Designing a minibinder against a WWE domain-containing protein

This site mixes charged side chains with leucines and aromatic rings. A binder has to cover greasy surface without stranding the polar groups beside it, since burying those without partners is costly.

Target sequence: MFRVACVDALSGLVFREAIAMSEKCSNQSVISNPPTPSSVNYLELSRERSRDQINQFLNRVHPRGEVAGWKACFGARYQAHLVACLVVGRPNSKYSDDGQTLEINRFGIRDDRPANTGSWLISRAVQWAELEGFDTIITFAGVSGEKGTVYRASGFELIDTTMSDGSSWTYRDDRDSWSDYKRRKYQLQLDSAEVYGE

Starting binder, 83 residues: MSELEKKAKELSKKFGIDVAKQILQFNYGGLEEPVDPQALFDYVMERINAEDYSTPKEFLRALYKVSKEGAKIIDKEEKEKKQ

Predicted complex (target, then binder):
């Protein structure tokens, strides 16, 4: 399944207007209650470079918090404020780390985001990975019981599920479900053809 | 409207891709270090032509490769000017 993530229909904008819109969004990073956009059409994609800023955000929105580093980190921003970020790096497993496979190590997102923010950001990272020549992206879901709906919506396939048997105590009786400990591995094969016009 | 802006509109029509927005997205959302966006736009538009590509996918990949090449050259030139 192909994604045409790079085709946003901002028809009729001249180049100078597009620059002005981009620069206006990038210069507004501090307000008391960060605004929430009404739709993904107002989000700006950013390649993030500040580990301190990203880890500050991740500590607020992600159960695992900080990362040590990345190959790439993508942000969805509105009026210069992070709405979501996606941290992409080498696979944690040495058996997956073949130089052509990426792993999504963190996906952090605000609760007050517009609908489809996750798939919006993932599709742009997928496009980047294809353009860079990677073959595969993998990711895992299940830390807080999540099923990985955003990855399925983004075209990933569920390829493995590992059942946790860590619930041998009765102190977790309010939601006694094996699905709380399922770890789901998702995979997306990329179309990263190396040569055109041979 | 400049000559290069007219060319970008023509390419956008042919391939169904907003070329100006896509170059900005590559600069700020794809490259490790963004460069001057006007310089990047000019560099890319001077080097990419509609007749060289058959499909939107082929065009998009070329747009990225030329943008990445241009960013490296522009970044090097900016650093040399400040020595």
């Amino acid at each position: 399944m192909f994604r045409v993530a790079c085709v946003d229909a901002l028809s009729g904008l001249v180049f100078r207007e597009a620059i002005a819109m981009s620069e206006k969004c990038s210069n507004q990073s501090v307000i008391s209650n960060p605004p929430t956009p009404s739709s993904v059409n107002y989000l700006e994609l950013s390649r993030e470079r500040s580990r301190d800023q990203i880890n500050q955000f991740l500590n607020r929105v992600h159960p695992r918090g900080e990362v040590a580093g990345w190959k790439a980190c993508f942000g969805a921003r509105y009026q210069a404020h992070l709405v979501a970020c996606l941290v992409v790096g080498r696979p944690n497993s040495k058996y997956s780390d073949d130089g052509q496979t990426l792993e999504i190590n963190r996906f952090g997102i605000r609760d007050d985001r517009p609908a489809n923010t996750g798939s919006w950001l993932i599709s742009r990272a997928v496009q980047w990975a294809e353009l860079e020549g990677f073959d595969t992206i993998i990711t895992f879901a299940g830390v807080s019981g999540e099923k990985g709906t955003v990855y399925r919506a983004s075209g990933f396939e569920l390829i493995d599920t590992t059942m946790s048997d860590g619930s041998s105590w009765t102190y977790r009786d309010d939601r006694d479900s094996w699905s709380d400990y399922k770890r789901r591995k998702y995979q997306l094969q990329l179309d990263s053809a190396e040569v055109y016009g041979e | 409207m400049s000559e290069l802006e007219k060319k970008a509109k023509e390419l956008s029509k042919k391939f169904g891709i907003d070329v100006a927005k896509q170059i900005l997205q590559f600069n700020y959302g794809g490259l490790e270090e963004p460069v001057d966006p006007q310089a990047l736009f000019d560099y890319v538009m001077e080097r990419i032509n509609a007749e060289d590509y058959s499909t939107p996918k082929e065009f998009l990949r070329a747009l990225y490769k030329v943008s990445k090449e241009g960013a490296k050259i522009i970044d090097k030139e900016e650093k040399e000017k400040k020595q």

Every structure and binding outcome here is computed, and none is measured. Each mutant is made from, and compared with, the parent sequence, meaning the best binder so far.

Problem: Binder A20, in helix 2, rests against target F15, and loop residue E32 forms a salt bridge with target R47. What do A20→S and E32→Y do together?

Solution: The mutant is predicted to bind far more weakly and cannot be placed reliably. Losing the charge pair or putting a hydroxyl against a ring could each be responsible.

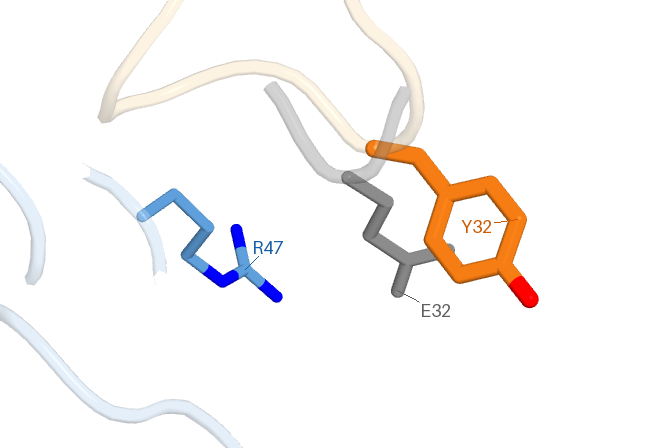
E32→Y near target R47, overlaid on the parent's pose, with the old side chain gray, the new one orange and the target blue. In every panel, a dashed line is a polar contact in that particular model; the text goes by what most predictions agree on, which may be fewer bonds.

Problem: Binder Y28, in helix 2, makes a backbone-to-backbone hydrogen bond with target R47, which loop residue L31 only grazes. How do Y28→M and L31→N fare?

Solution: They underperform badly in silico, with no dependable pose. Methionine keeps the same backbone groups, so the contacts do not explain the loss.

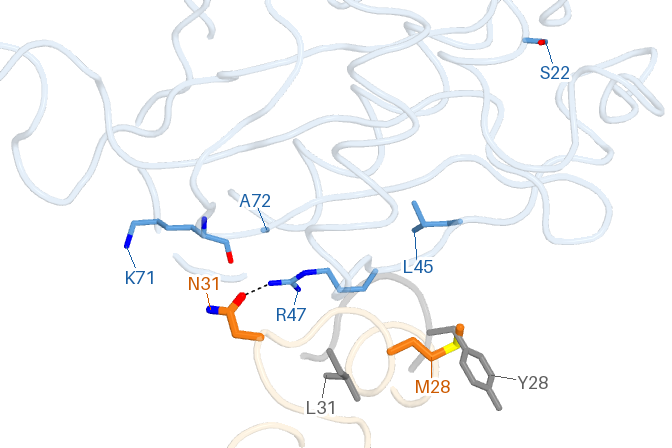
Y28→M and L31→N with target S22, L45, R47, K71 and A72.

Problem: Binder K9, in helix 1, brushes target G12 and V14. What follows from K9→Y?

Solution: The modelled interaction gets weaker. The binder sits differently and the tyrosine finds no lasting partner, but such faint original contacts leave the cause unclear.

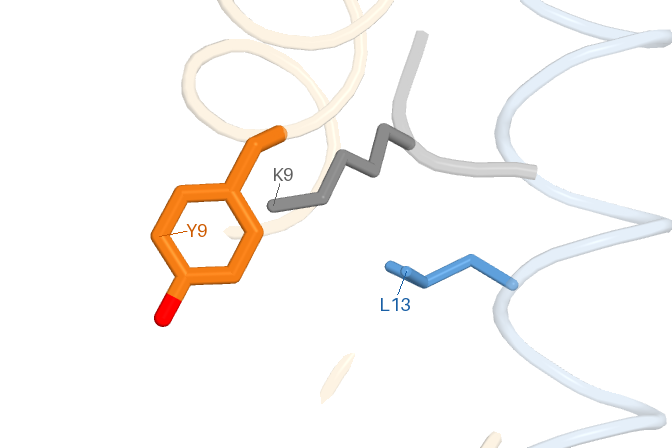
K9→Y near target L13, with the parent overlaid on the new pose.

Problem: Binder F41, in helix 3, lies against target F15. What happens with F41→R?

Solution: Predicted binding is about unchanged, and the parent stays. The binder moves and the arginine makes no consistent contact, suggesting that this aromatic pairing is dispensable.

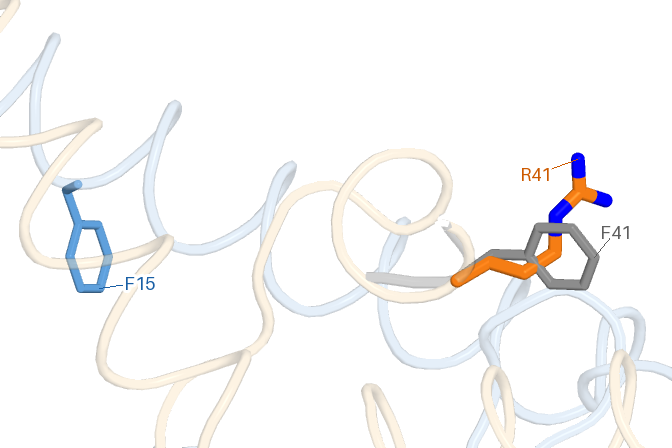
F41→R beside target F15.

Problem: Binder E58, in helix 4, leans on target Y196. How does E58→M compare?

Solution: This mutant is expected to be a much weaker binder, and its placement is uncertain. Methionine could also cover a ring, so glutamate's charge may matter in ways the contacts do not show.

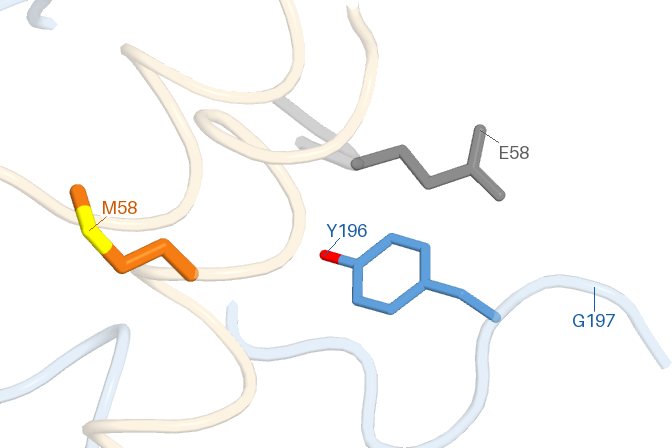
E58→M near target Y196 and G197, overlaid on the parent's pose.

Problem: Binder E32 pairs with target R47. What is the effect of E32→Q alone?

Solution: The mutant is predicted to bind more weakly and has no reliable pose. Glutamine is similar in size but neutral, so the charge probably contributes.

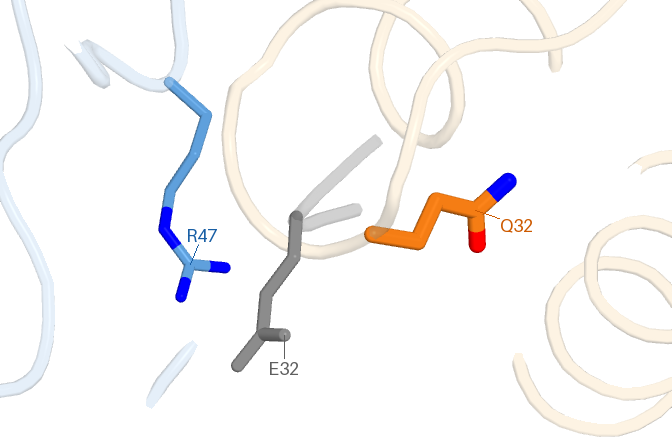
E32→Q near target R47, overlaid on the parent's pose.

Problem: Binder L24, in helix 2, nestles against target A18 and I19. What does L24→M do?

Solution: The modelled interaction gets much weaker, and no convincing arrangement emerges. Both side chains are greasy, so leucine's branched shape may matter, at the interface or within the binder.

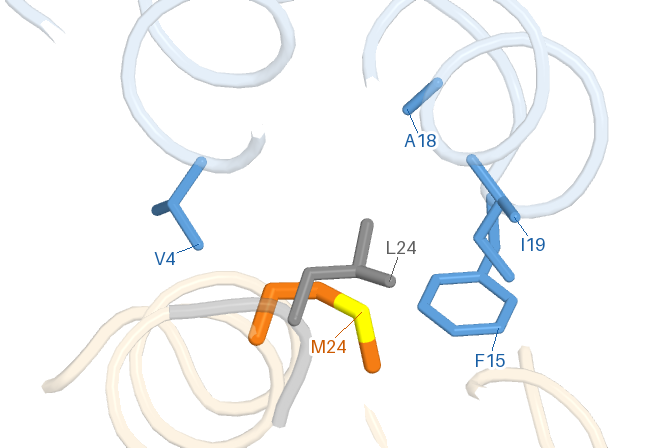
L24→M with target V4, F15, A18 and I19.

Problem: Binder E5, in helix 1, skims target R16, and L31 skims target R47. What comes of E5→V with L31→E?

Solution: The pair underperforms in silico and leaves the pose in doubt. An acid near R47 looks attractive, but its effect cannot be separated from that of valine, a poor helix former.

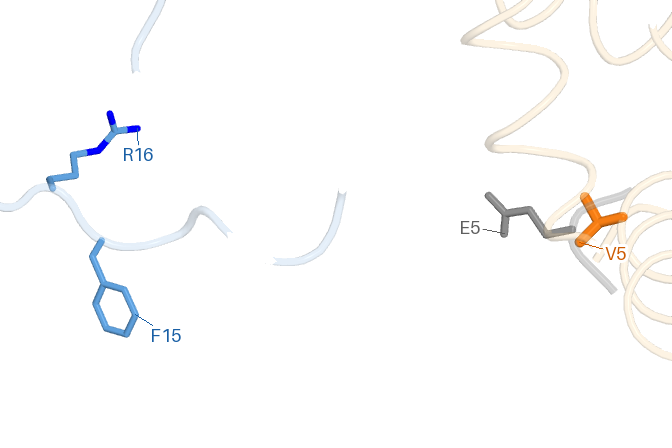
E5→V near target F15 and R16.

Problem: Binder loop residue P34 makes glancing contact with target R49. How does P34→V fare?

Solution: It is predicted to bind more tightly and becomes the parent sequence. Valine still only grazes R49, but the binder shifts: its L31 backbone gains a hydrogen bond to R49, while its E33 loses a salt bridge to that arginine. Removing proline's ring plausibly lets the loop settle into a better fit.

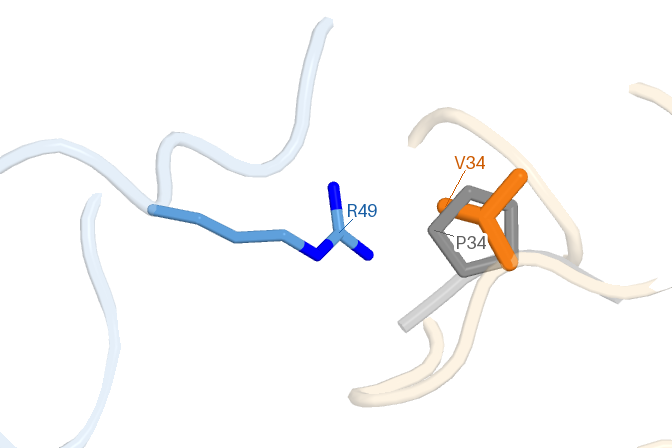
P34→V near target R49, with the earlier binder overlaid on the new pose.

Problem: Binder F26, in helix 2, presses against target L131, and P37, in helix 3, now brushes target F2. What do F26→R and P37→A do?

Solution: The mutant is expected to be a far weaker binder, with no trustworthy pose. A charge against leucine is a plausible cause, though the proline change may contribute.

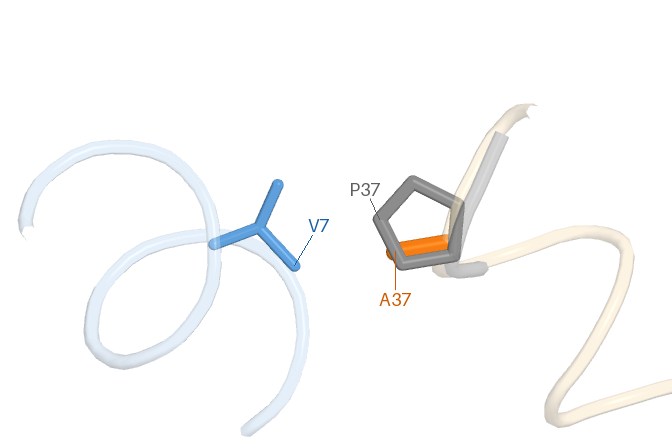
P37→A near target V7, overlaid on the parent's pose.

Problem: Binder K68, in helix 4, forms a salt bridge with target E132. What follows from K68→Y?

Solution: Predicted binding becomes much weaker, and the binder cannot be positioned with confidence. Tyrosine has no positive charge, which probably leaves E132 poorly compensated.

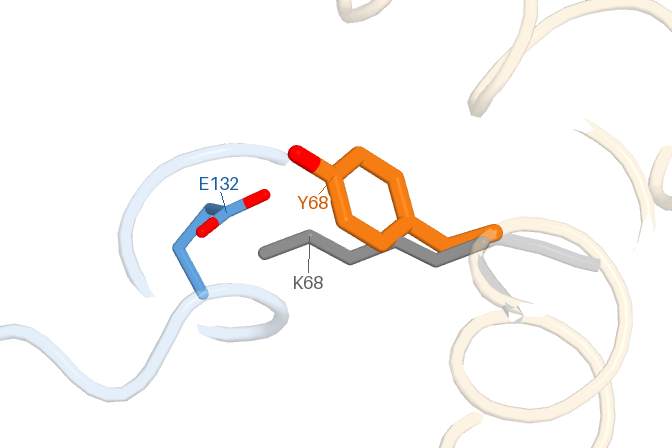
K68→Y near target E132, overlaid on the parent's pose.

Problem: Binder F26 covers target L131. What happens with F26→M alone?

Solution: The modelled interaction gets weaker. The binder shifts and methionine hardly reaches L131, although binder K57 gains a hydrogen bond to the backbone of target D191. A broad ring seems to cover the leucine better than a flexible chain.

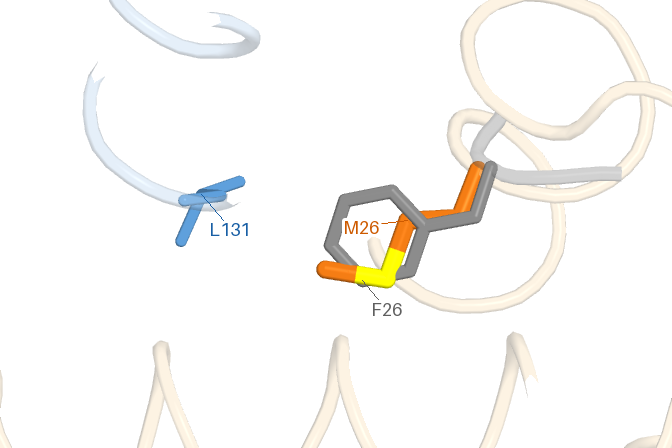
F26→M beside target L131.

Problem: In the current parent, binder E32 hydrogen-bonds through its backbone to target R49. How does E32→D compare?

Solution: The mutant underperforms in silico. In a shifted pose, aspartate keeps that bond and forms a salt bridge with target R47, so the contacts do not account for the decline. Charge alone seems insufficient, and glutamate's length may also count.

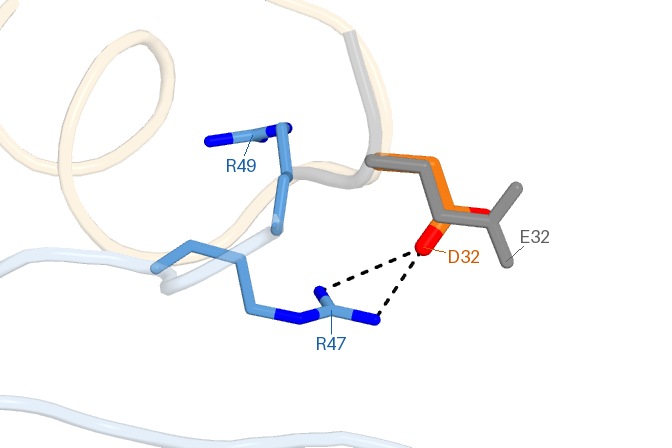
E32→D with target R47 and R49, the parent overlaid on the new pose.

Problem: Binder Q22, in helix 2, and K82, in helix 4, have no persistent contact with the target. What do Q22→M and K82→E do?

Solution: The mutant is expected to be a stronger binder, and both mutations pass into the parent sequence. Neither new residue engages the target consistently. An effect on the binder's fold or overall charge is possible, but neither mutation can be credited alone.

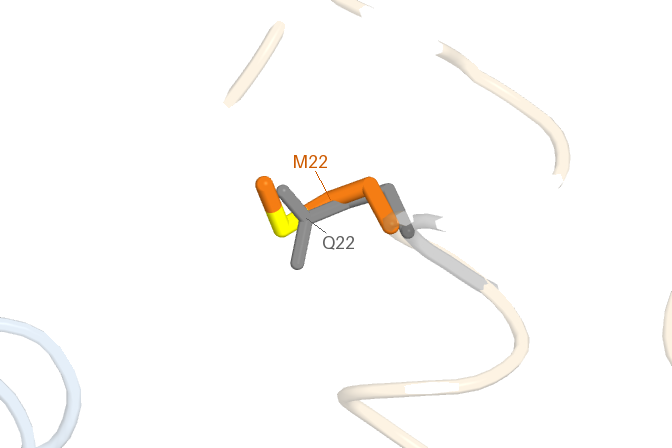
Q22→M, with no target residue near enough to draw.

Problem: In helix 4, binder L60 lies against target L131, and R61 against target V195. What comes of L60→K with R61→Y?

Solution: The mutant is predicted to bind much more weakly. The binder moves, and lysine only skims target Q127 and L131. Tyrosine meets target L131, A193 and Y196 and hydrogen-bonds to the D191 backbone. These gains may not repay the loss of leucine's greasy contact or arginine's charge.

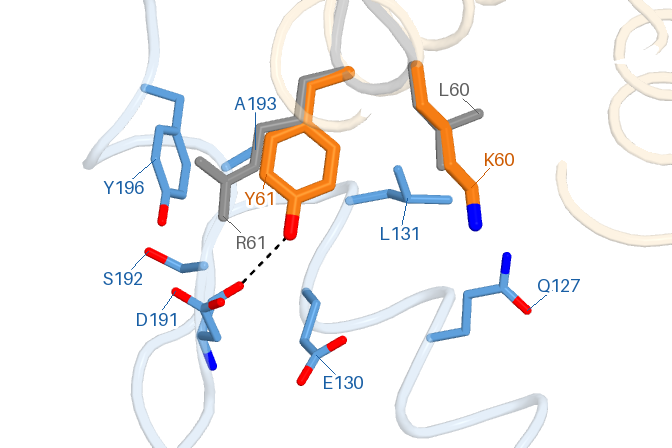
L60→K and R61→Y with target Q127, E130, L131, D191, S192, A193 and Y196, the parent overlaid on the new pose.

Problem: Binder G30, in helix 2, makes backbone hydrogen bonds to target R47 and W128. What is the effect of G30→F?

Solution: It outperforms the parent in silico and is carried forward. The new ring lies among target L45, R124, Q127, W128 and L131, and the backbone bond to R47 survives. As the binder adjusts, the hydrogen bond to W128 disappears and binder R61 leaves target V195. Phenylalanine probably fills a largely greasy hollow that glycine leaves empty.

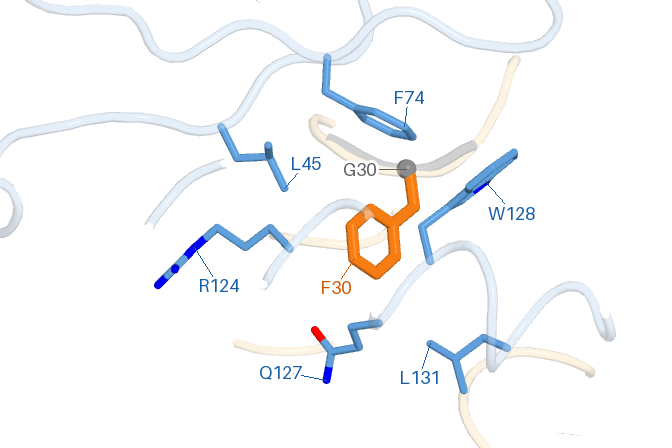
G30→F with target L45, F74, R124, Q127, W128 and L131.

Problem: The backbone of binder L31 hydrogen-bonds to target R49. How does L31→M fare?

Solution: The modelled interaction gets far weaker, with no credible pose. Methionine could make the same bond, so the contacts offer no explanation, though leucine may help shape the loop.

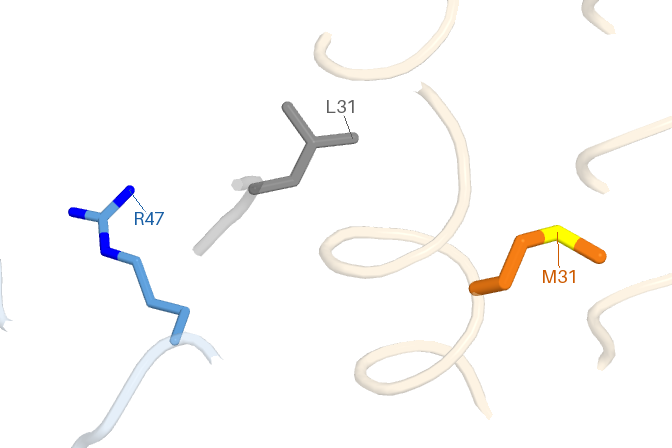
L31→M near target R47, overlaid on the parent's pose.

The best design overall carries Q22→M, G30→F, P34→V and K82→E. It is predicted to bind far more tightly than the starting binder, with a confidently modelled interface.

Final sequence: MSELEKKAKELSKKFGIDVAKMILQFNYGFLEEVVDPQALFDYVMERINAEDYSTPKEFLRALYKVSKEGAKIIDKEEKEKEQ

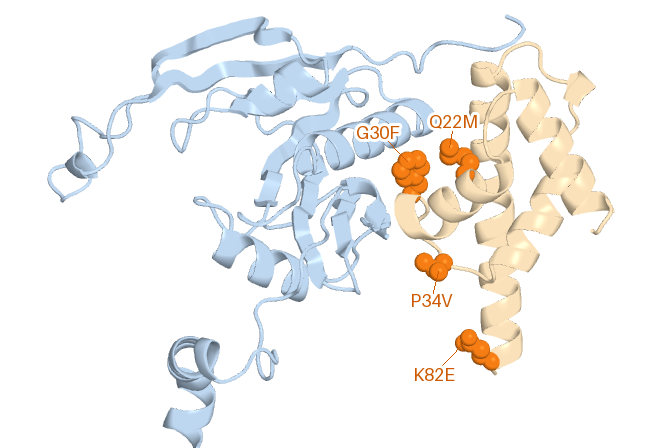
The final complex, with the target pale blue, the binder pale orange and the changed side chains as orange spheres.

The predictions favor aromatic cover for the target's greasy patch: binder F30 among target L45, W128 and L131, with binder F26 and Y64 also against L131. Beside it, binder Q25 hydrogen-bonds to target Q127. They also favor backbone hydrogen bonds from binder Y28 and F30 to target R47, and from binder L31 and E32 to target R49, with valine preferred to proline at position 34.

Along helix 4, the modelled interface calls for positive charges at binder K57 and K68, facing target D191 and E132. Binder Y64 also hydrogen-bonds to E132, while binder E58 and R61 lie against target Y196.

The computed results argue against replacing K68 with tyrosine, neutralizing or shortening E32, or substituting methionine for L24, F26, L31 or E58. Even conservative swaps can weaken predicted binding here, and an added salt bridge does not guarantee a gain.